The target is a DUF4279 domain-containing protein.

Target sequence: MSMTSYIGLNVELPVREYEEESREKTLYIGQSFSDQGSLEEIQETKFPEKYVYEVTFDWWGLELSQYQDEEMYEENKQALHLLCDQMDAYLRPGEYFYLYTCWIGDESNLIEGEISLPLKDWYREGMELREQTLIRFVKNES

Starting antibody Fv, numbered sequentially along each chain: VH: QVQLVQSGAEVKKPGASVKVSCKAFGYYSKRYFIHWVRQAPGQGLEWVGWIFPSYNMANYAQKFQGRVTMTRDTSISTAYMELSRLRSDDTAVYYCARDPHRYRKVLIWGQGTMVTVSS VL: DIQMTQSPSSVSASVGDRVTIACRASESVSSWLNWYQQRPGKAPQLLIYAASTLQSGVPSRFSGSGSGTDFTLTINSLQPEDFATYYCQQLAGKSSTFGGGTKLEIK

Structure prediction before any mutation:
Amino acid sequence: MSMTSYIGLNVELPVREYEEESREKTLYIGQSFSDQGSLEEIQETKFPEKYVYEVTFDWWGLELSQYQDEEMYEENKQALHLLCDQMDAYLRPGEYFYLYTCWIGDESNLIEGEISLPLKDWYREGMELREQTLIRFVKNES
Amino acid sequence: QVQLVQSGAEVKKPGASVKVSCKAFGYYSKRYFIHWVRQAPGQGLEWVGWIFPSYNMANYAQKFQGRVTMTRDTSISTAYMELSRLRSDDTAVYYCARDPHRYRKVLIWGQGTMVTVSS
Amino acid sequence: DIQMTQSPSSVSASVGDRVTIACRASESVSSWLNWYQQRPGKAPQLLIYAASTLQSGVPSRFSGSGSGTDFTLTINSLQPEDFATYYCQQLAGKSSTFGGGTKLEIK
């Protein structure tokens, strides 16, 4: 039982496979999917984009929820900032990536919400970014 | 090394409630589940539910919906399971068990708490 | 809740035998299945997780296989300490279920 995140974008990332122990307390972006069988479902129903990656921090999906304790919320917030900073290096102005967080095994569930956020300055104090929400992060035009 | 220590044995009458505690000692990741599992005398293992302490979130087996409540106090590294409206077939050893990794490996088990329900 | 059917419910075997225990899920659990050993009066001990991955410290005579709905625990060259009760557990999704158990007795 765990939660994970997927990102979808039209730019291929230069990710490398990591050893299992190297993912503790770090942001993971890669294609060592926790449930390979669900990848087709994510591709077909969540992301129109060409490339899909799994994203976790300390083995967990990047949800921001009022039910998380302060430490987990802050860690996930910093991981999301790091993710967005990394995507900024690969995206051109006007481009975007999608983020989708769910429990492993729930990939076939209907999307509960859709939102769009700027790639930079997306965070508001006390914000929630919940599971089963399709989030588009857009790099502003310069 | 992580160790789980549970509260002591309980004897209850039908209709009462019981609250079992499970305290964690040692170093551990904060991103973990605490499972509750029971075993009636001479019977198999039965999953009751889990709590994820970092979320204040729990999920229960269908059989226990409406009778079980799982809570935690993260300041003392303790999880609780409360079972209400007890009946004689709730007599069992109740275990807490921890999943320290996302690979769903329930590795570390408490010693068990015997709950006896008798009229 | 996903139903787990474990068979046989008991088996008698001799030291050195090969023993096979099966679990079947009512719907796919992918590879999210664990195997446990339980000695009388003790908490269960994890043997195998993710269907086939051996927990650290568990002897290599234990192995697990399967995915989806059908799973097998195999004990090669049974030892005296292996006489215990064995359980499978599915951990797919947000709920979990144990199999009914298999008691392994010395013949």

All structures and effects on binding here are computed predictions, not measurements.

## Step 1: VH 52, 54 and 104

My prediction is that VH Phe52Asn + Ser54Asp + Arg104Ser weakens binding. In the starting design, VH Phe52 rests against target Trp60 and Met72, VH Ser54 makes a backbone hydrogen bond with target Asp69, and VH Arg104 touches target Met1. The variant cannot be placed reliably, but losing an aromatic ring and putting an acid beside Asp69 are both plausible costs.

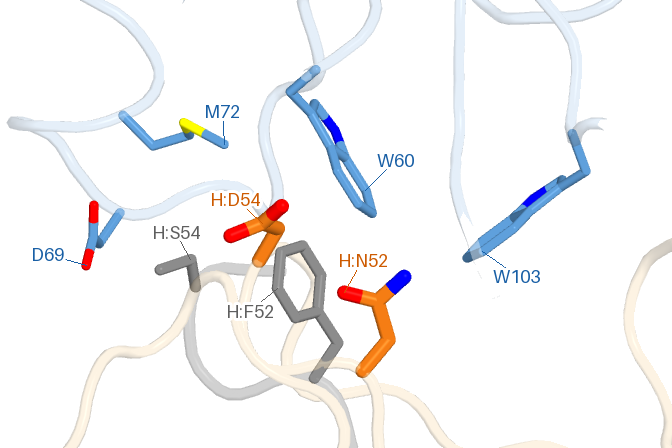
VH Phe52Asn + Ser54Asp near target Trp60, Asp69 and Met72, with old side chains gray, new ones orange and target residues blue. Here and below, any dashes link polar atoms that lie close in one sampled model; the description keeps to bonds found in a majority of the models.

## Step 2: VH 54 and VL 32

The VH Ser54Gly + VL Trp32Phe variant is predicted to bind about as well as the running best, which remains the starting design. Glycine keeps the backbone bond to target Asp69, and either ring at VL 32 only grazes the target, so probably little is lost.

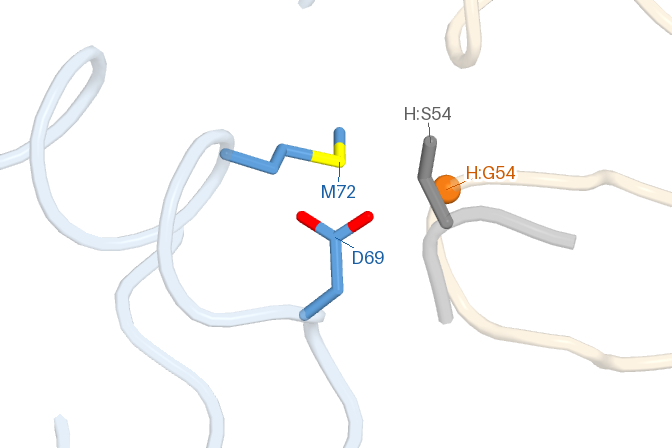
VH Ser54Gly beside target Asp69 and Met72.

## Step 3: VH 55 and 102

Modelled binding after VH Tyr55Asn + Arg102Lys is worse than that of the running best. VH Tyr55 lies against target Trp60 and Met72 and hydrogen-bonds to Glu63 and Gln68, while VH Arg102 leans on target Trp59. Asparagine seems too short to do the tyrosine's job, though there is no dependable structure to check.

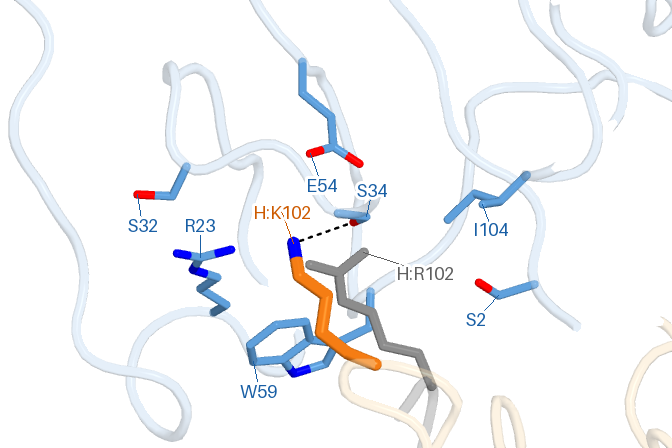
VH Arg102Lys with target Ser2, Glu54 and Trp59.

## Step 4: VH 104 and VL 92

I expect VH Arg104Leu + VL Ala92Leu to strengthen binding, and it becomes the running best. VH Leu104 keeps target Met1 and adds Ser2, VL Leu92 brushes target Gly105, and VH Tyr103 now reaches target Phe33. An uncharged side chain may suit the target's N-terminal methionine better than arginine, but neither mutation is tested alone.

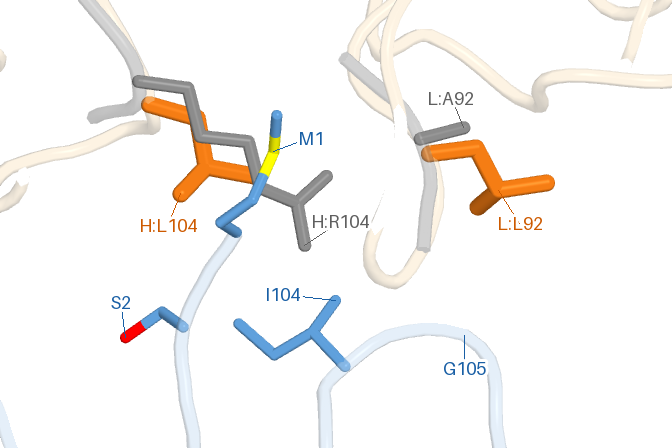
VH Arg104Leu + VL Ala92Leu near target Met1, Ser2, Ile104 and Gly105.

## Step 5: VH 29 and 55

The VH Ser29Asn + Tyr55His variant is computed to be a far worse binder than the running best. VH Ser29 has no lasting target contact, so suspicion falls on VH 55, where a smaller ring may fail to reach target Glu63. The variant's placement is too uncertain to confirm this.

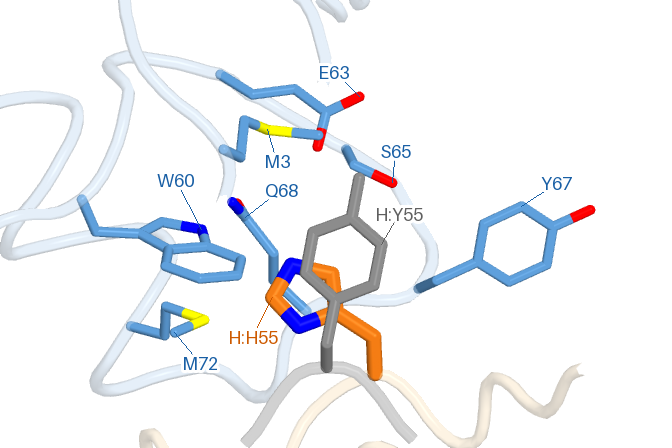
VH Tyr55His among target Trp60, Glu63, Tyr67, Gln68 and Met72.

## Step 6: VH 28, 31 and 104

Predicted binding after VH Tyr28Thr + Arg31Lys + Leu104Ile is far better than that of the running best, and all three mutations carry forward. VH Lys31 retains the salt bridges to target Asp58 and Glu75, and VH 28 stays off the interface. VH Ile104 trades target Met1 for target Phe33, while VH Asp99 gains a hydrogen bond to the Met1 backbone. These modest shifts don't fully explain so large a gain.

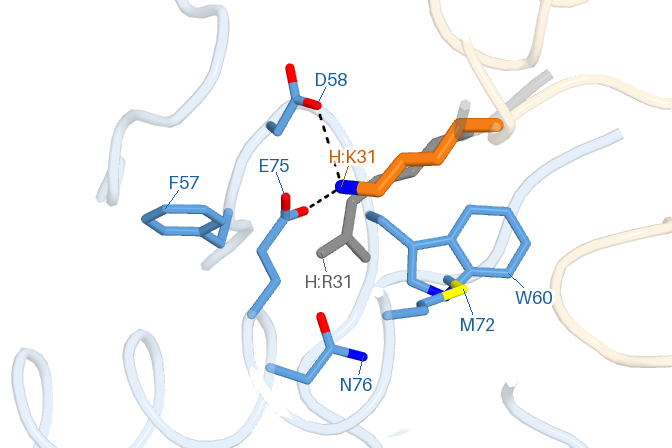
VH Arg31Lys with target Asp58, Met72 and Glu75.

## Step 7: VH 30, 33 and 35

My prediction is that VH Lys30Arg + Phe33Ile + His35Tyr greatly weakens binding. VH Arg30 adds a salt bridge to target Asp69, and VH Tyr35 still meets target Met1. However, VH Ile33 loses target Trp60 and Trp103, VH Trp50 also loses Trp103, and VH Lys31 parts from target Asp58. The lost aromatic packing likely outweighs the new charge pair.

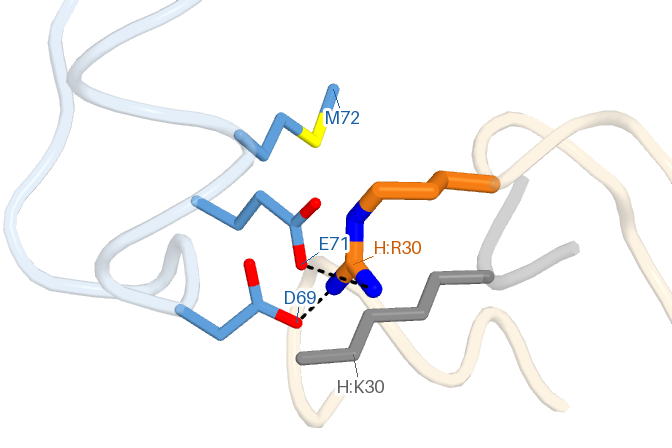
VH Lys30Arg near target Asp69, Glu71 and Met72.

## Step 8: VH 55, VL 32 and 92

The VH Tyr55Phe + VL Trp32Tyr + VL Leu92Ala variant is modelled as a worse binder than the running best. Phenylalanine keeps much of the packing but lacks the hydroxyl, and the hydrogen bonds to target Trp60, Glu63 and Gln68 disappear. VL Tyr32 bonds to the backbone of target Phe33, while VL Ala92 only skims target Ile104 and Gly105. I suspect the missing hydroxyl most.

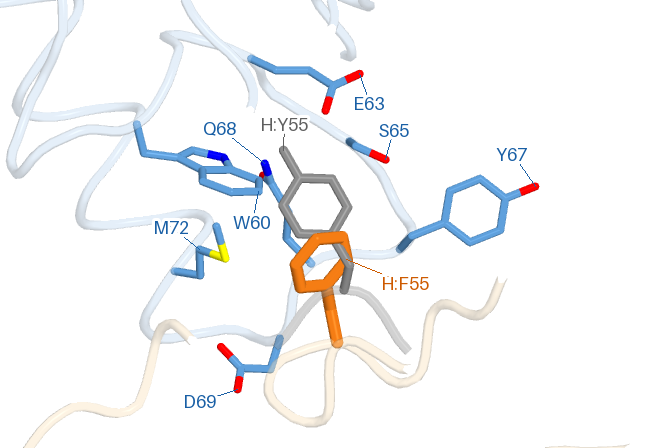
VH Tyr55Phe with target Trp60, Glu63 and Gln68.

## Step 9: VH 31 and 55, VL 92

Computed binding after VH Lys31Arg + VH Tyr55Phe + VL Leu92Ala is worse than that of the running best. VH Arg31 holds both salt bridges, but VH Phe55 again gives up the tyrosine's hydrogen bonds and VL Ala92 makes only light contact. A new salt bridge from VH Arg102 to target Glu24 apparently cannot compensate.

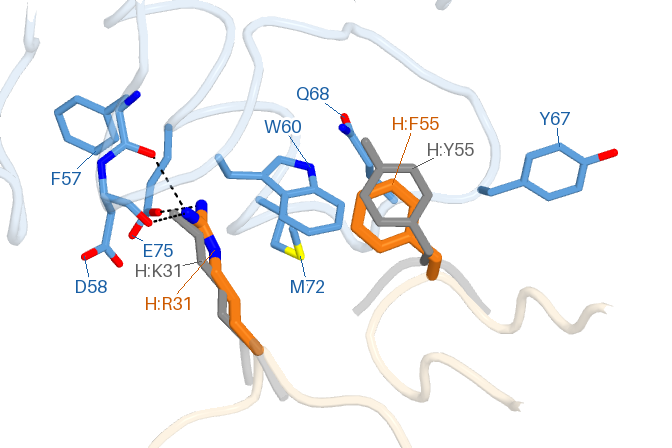
VH Lys31Arg + Tyr55Phe near target Asp58, Trp60, Gln68 and Glu75.

## Step 10: VH 55 and VL 94

I expect VH Tyr55Ile + VL Lys94Trp to weaken binding sharply. Isoleucine offers neither ring nor hydroxyl, and tryptophan adds bulk where VL Lys94 lies along target Trp103. Either could hurt, and no trustworthy model of this complex emerges.

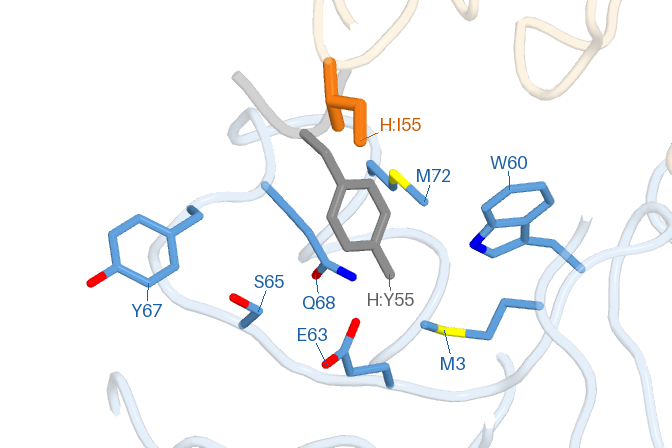
VH Tyr55Ile among target Trp60, Glu63, Tyr67 and Met72.

## Step 11: VH 31 and 100, VL 92

The VH Lys31Arg + VH Pro100Asp + VL Leu92Ala variant is predicted to bind better than the running best, and replaces it. The contacts don't explain why: VH Arg31 bridges only to target Glu75, VL Ala92 loosens its hold on target Ile104 and Gly105, and VH 100 has no steady contact either way. Replacing proline might let the loop settle differently. Step 9 shares the other two mutations, which points to Pro100Asp helping, Tyr55Phe hurting, or both.

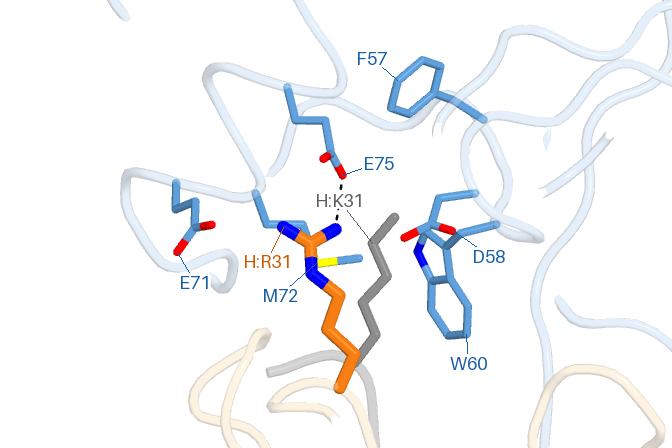
VH Lys31Arg beside target Asp58, Met72 and Glu75.

## Step 12: VH 55 and VL 91

Modelled binding after VH Tyr55Ile + VL Leu91Glu is worse than that of the running best. VH Ile55 touches only target Tyr67 and Met72, with no hydrogen bonds. VL Glu91 stays against target Met1 and adds a bond to its backbone, seemingly too little in return.

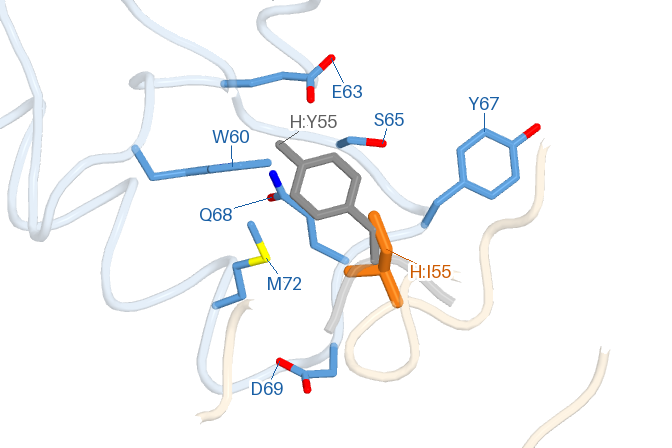
VH Tyr55Ile with target Trp60, Tyr67, Gln68 and Met72.

## Step 13: VH 55 and VL 32

My prediction is that VH Tyr55Met + VL Trp32Tyr weakens binding. Methionine reaches target Tyr67, Gln68 and Met72 but loses Trp60, Glu63 and the hydrogen bonds. VL Tyr32 swaps a hydrogen bond with target Asp35 for one with Ser34. Hydrophobic bulk alone looks insufficient at VH 55.

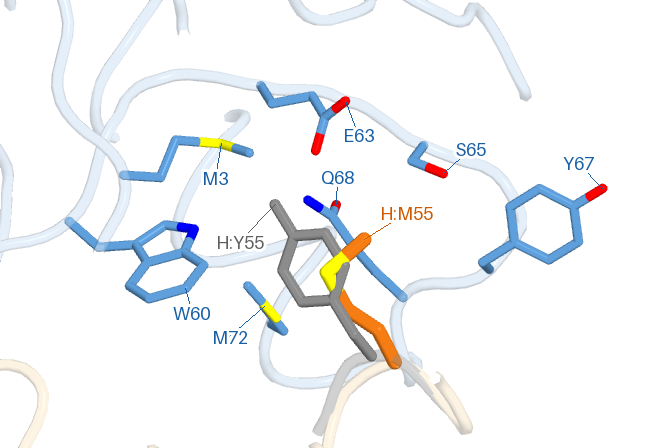
VH Tyr55Met near target Trp60, Glu63, Tyr67 and Met72.

## Step 14: VH 50, VL 92 and 93

The VH Trp50Val + VL Ala92Thr + VL Gly93Val variant is computed to bind far worse than the running best. VH Val50 keeps target Met1 but loses Trp103, and VL Thr92 makes little contact. VL Val93 gains packing around target Trp103 but forfeits glycine's backbone bond to target Ile104, perhaps because a branched residue reshapes the loop.

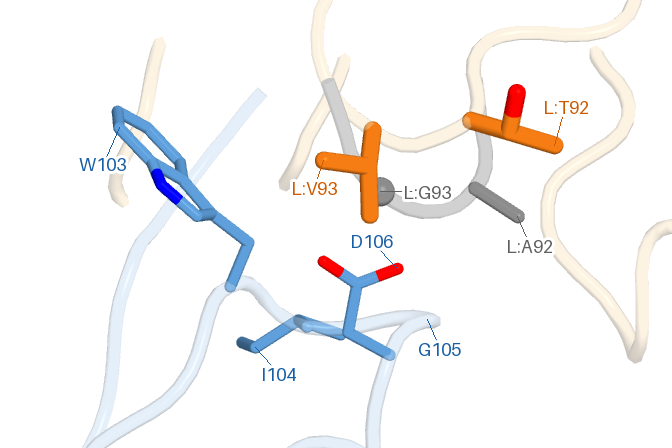
VL Ala92Thr + Gly93Val beside target Trp103, Ile104, Gly105 and Asp106.

## What the predictions favor

The overall best is the step 11 design, predicted to bind far better than the start. Its net changes are VH Tyr28Thr + Pro100Asp + Arg104Ile.

Final sequence: VH: QVQLVQSGAEVKKPGASVKVSCKAFGYTSKRYFIHWVRQAPGQGLEWVGWIFPSYNMANYAQKFQGRVTMTRDTSISTAYMELSRLRSDDTAVYYCARDDHRYIKVLIWGQGTMVTVSS VL: DIQMTQSPSSVSASVGDRVTIACRASESVSSWLNWYQQRPGKAPQLLIYAASTLQSGVPSRFSGSGSGTDFTLTINSLQPEDFATYYCQQLAGKSSTFGGGTKLEIK

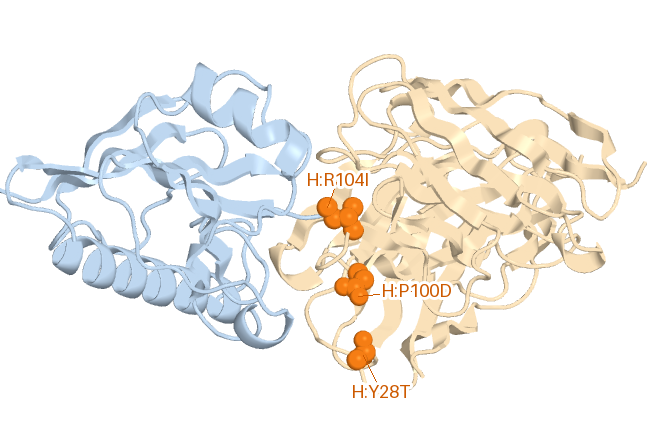
The final complex, with the target pale blue, the binder pale orange and side chains that differ from the start as orange spheres.

The predictions favor aromatics at VH 33, 50 and 52, covering target Met1, Trp60, Met72 and Trp103. They also favor tyrosine at VH 55, which combines packing with hydrogen bonds. Every variant replacing it fares worse, though each carries other mutations too.

Around that core, they favor positive side chains at VH 30 and 31 facing target Glu71 and Glu75, an aliphatic residue at VH 104 by the target's N-terminus and, more tentatively, aspartate at VH 100 and glycine at VL 93. Avoid shrinking the aromatic core, since extra polar contacts elsewhere do not restore predicted binding in these variants.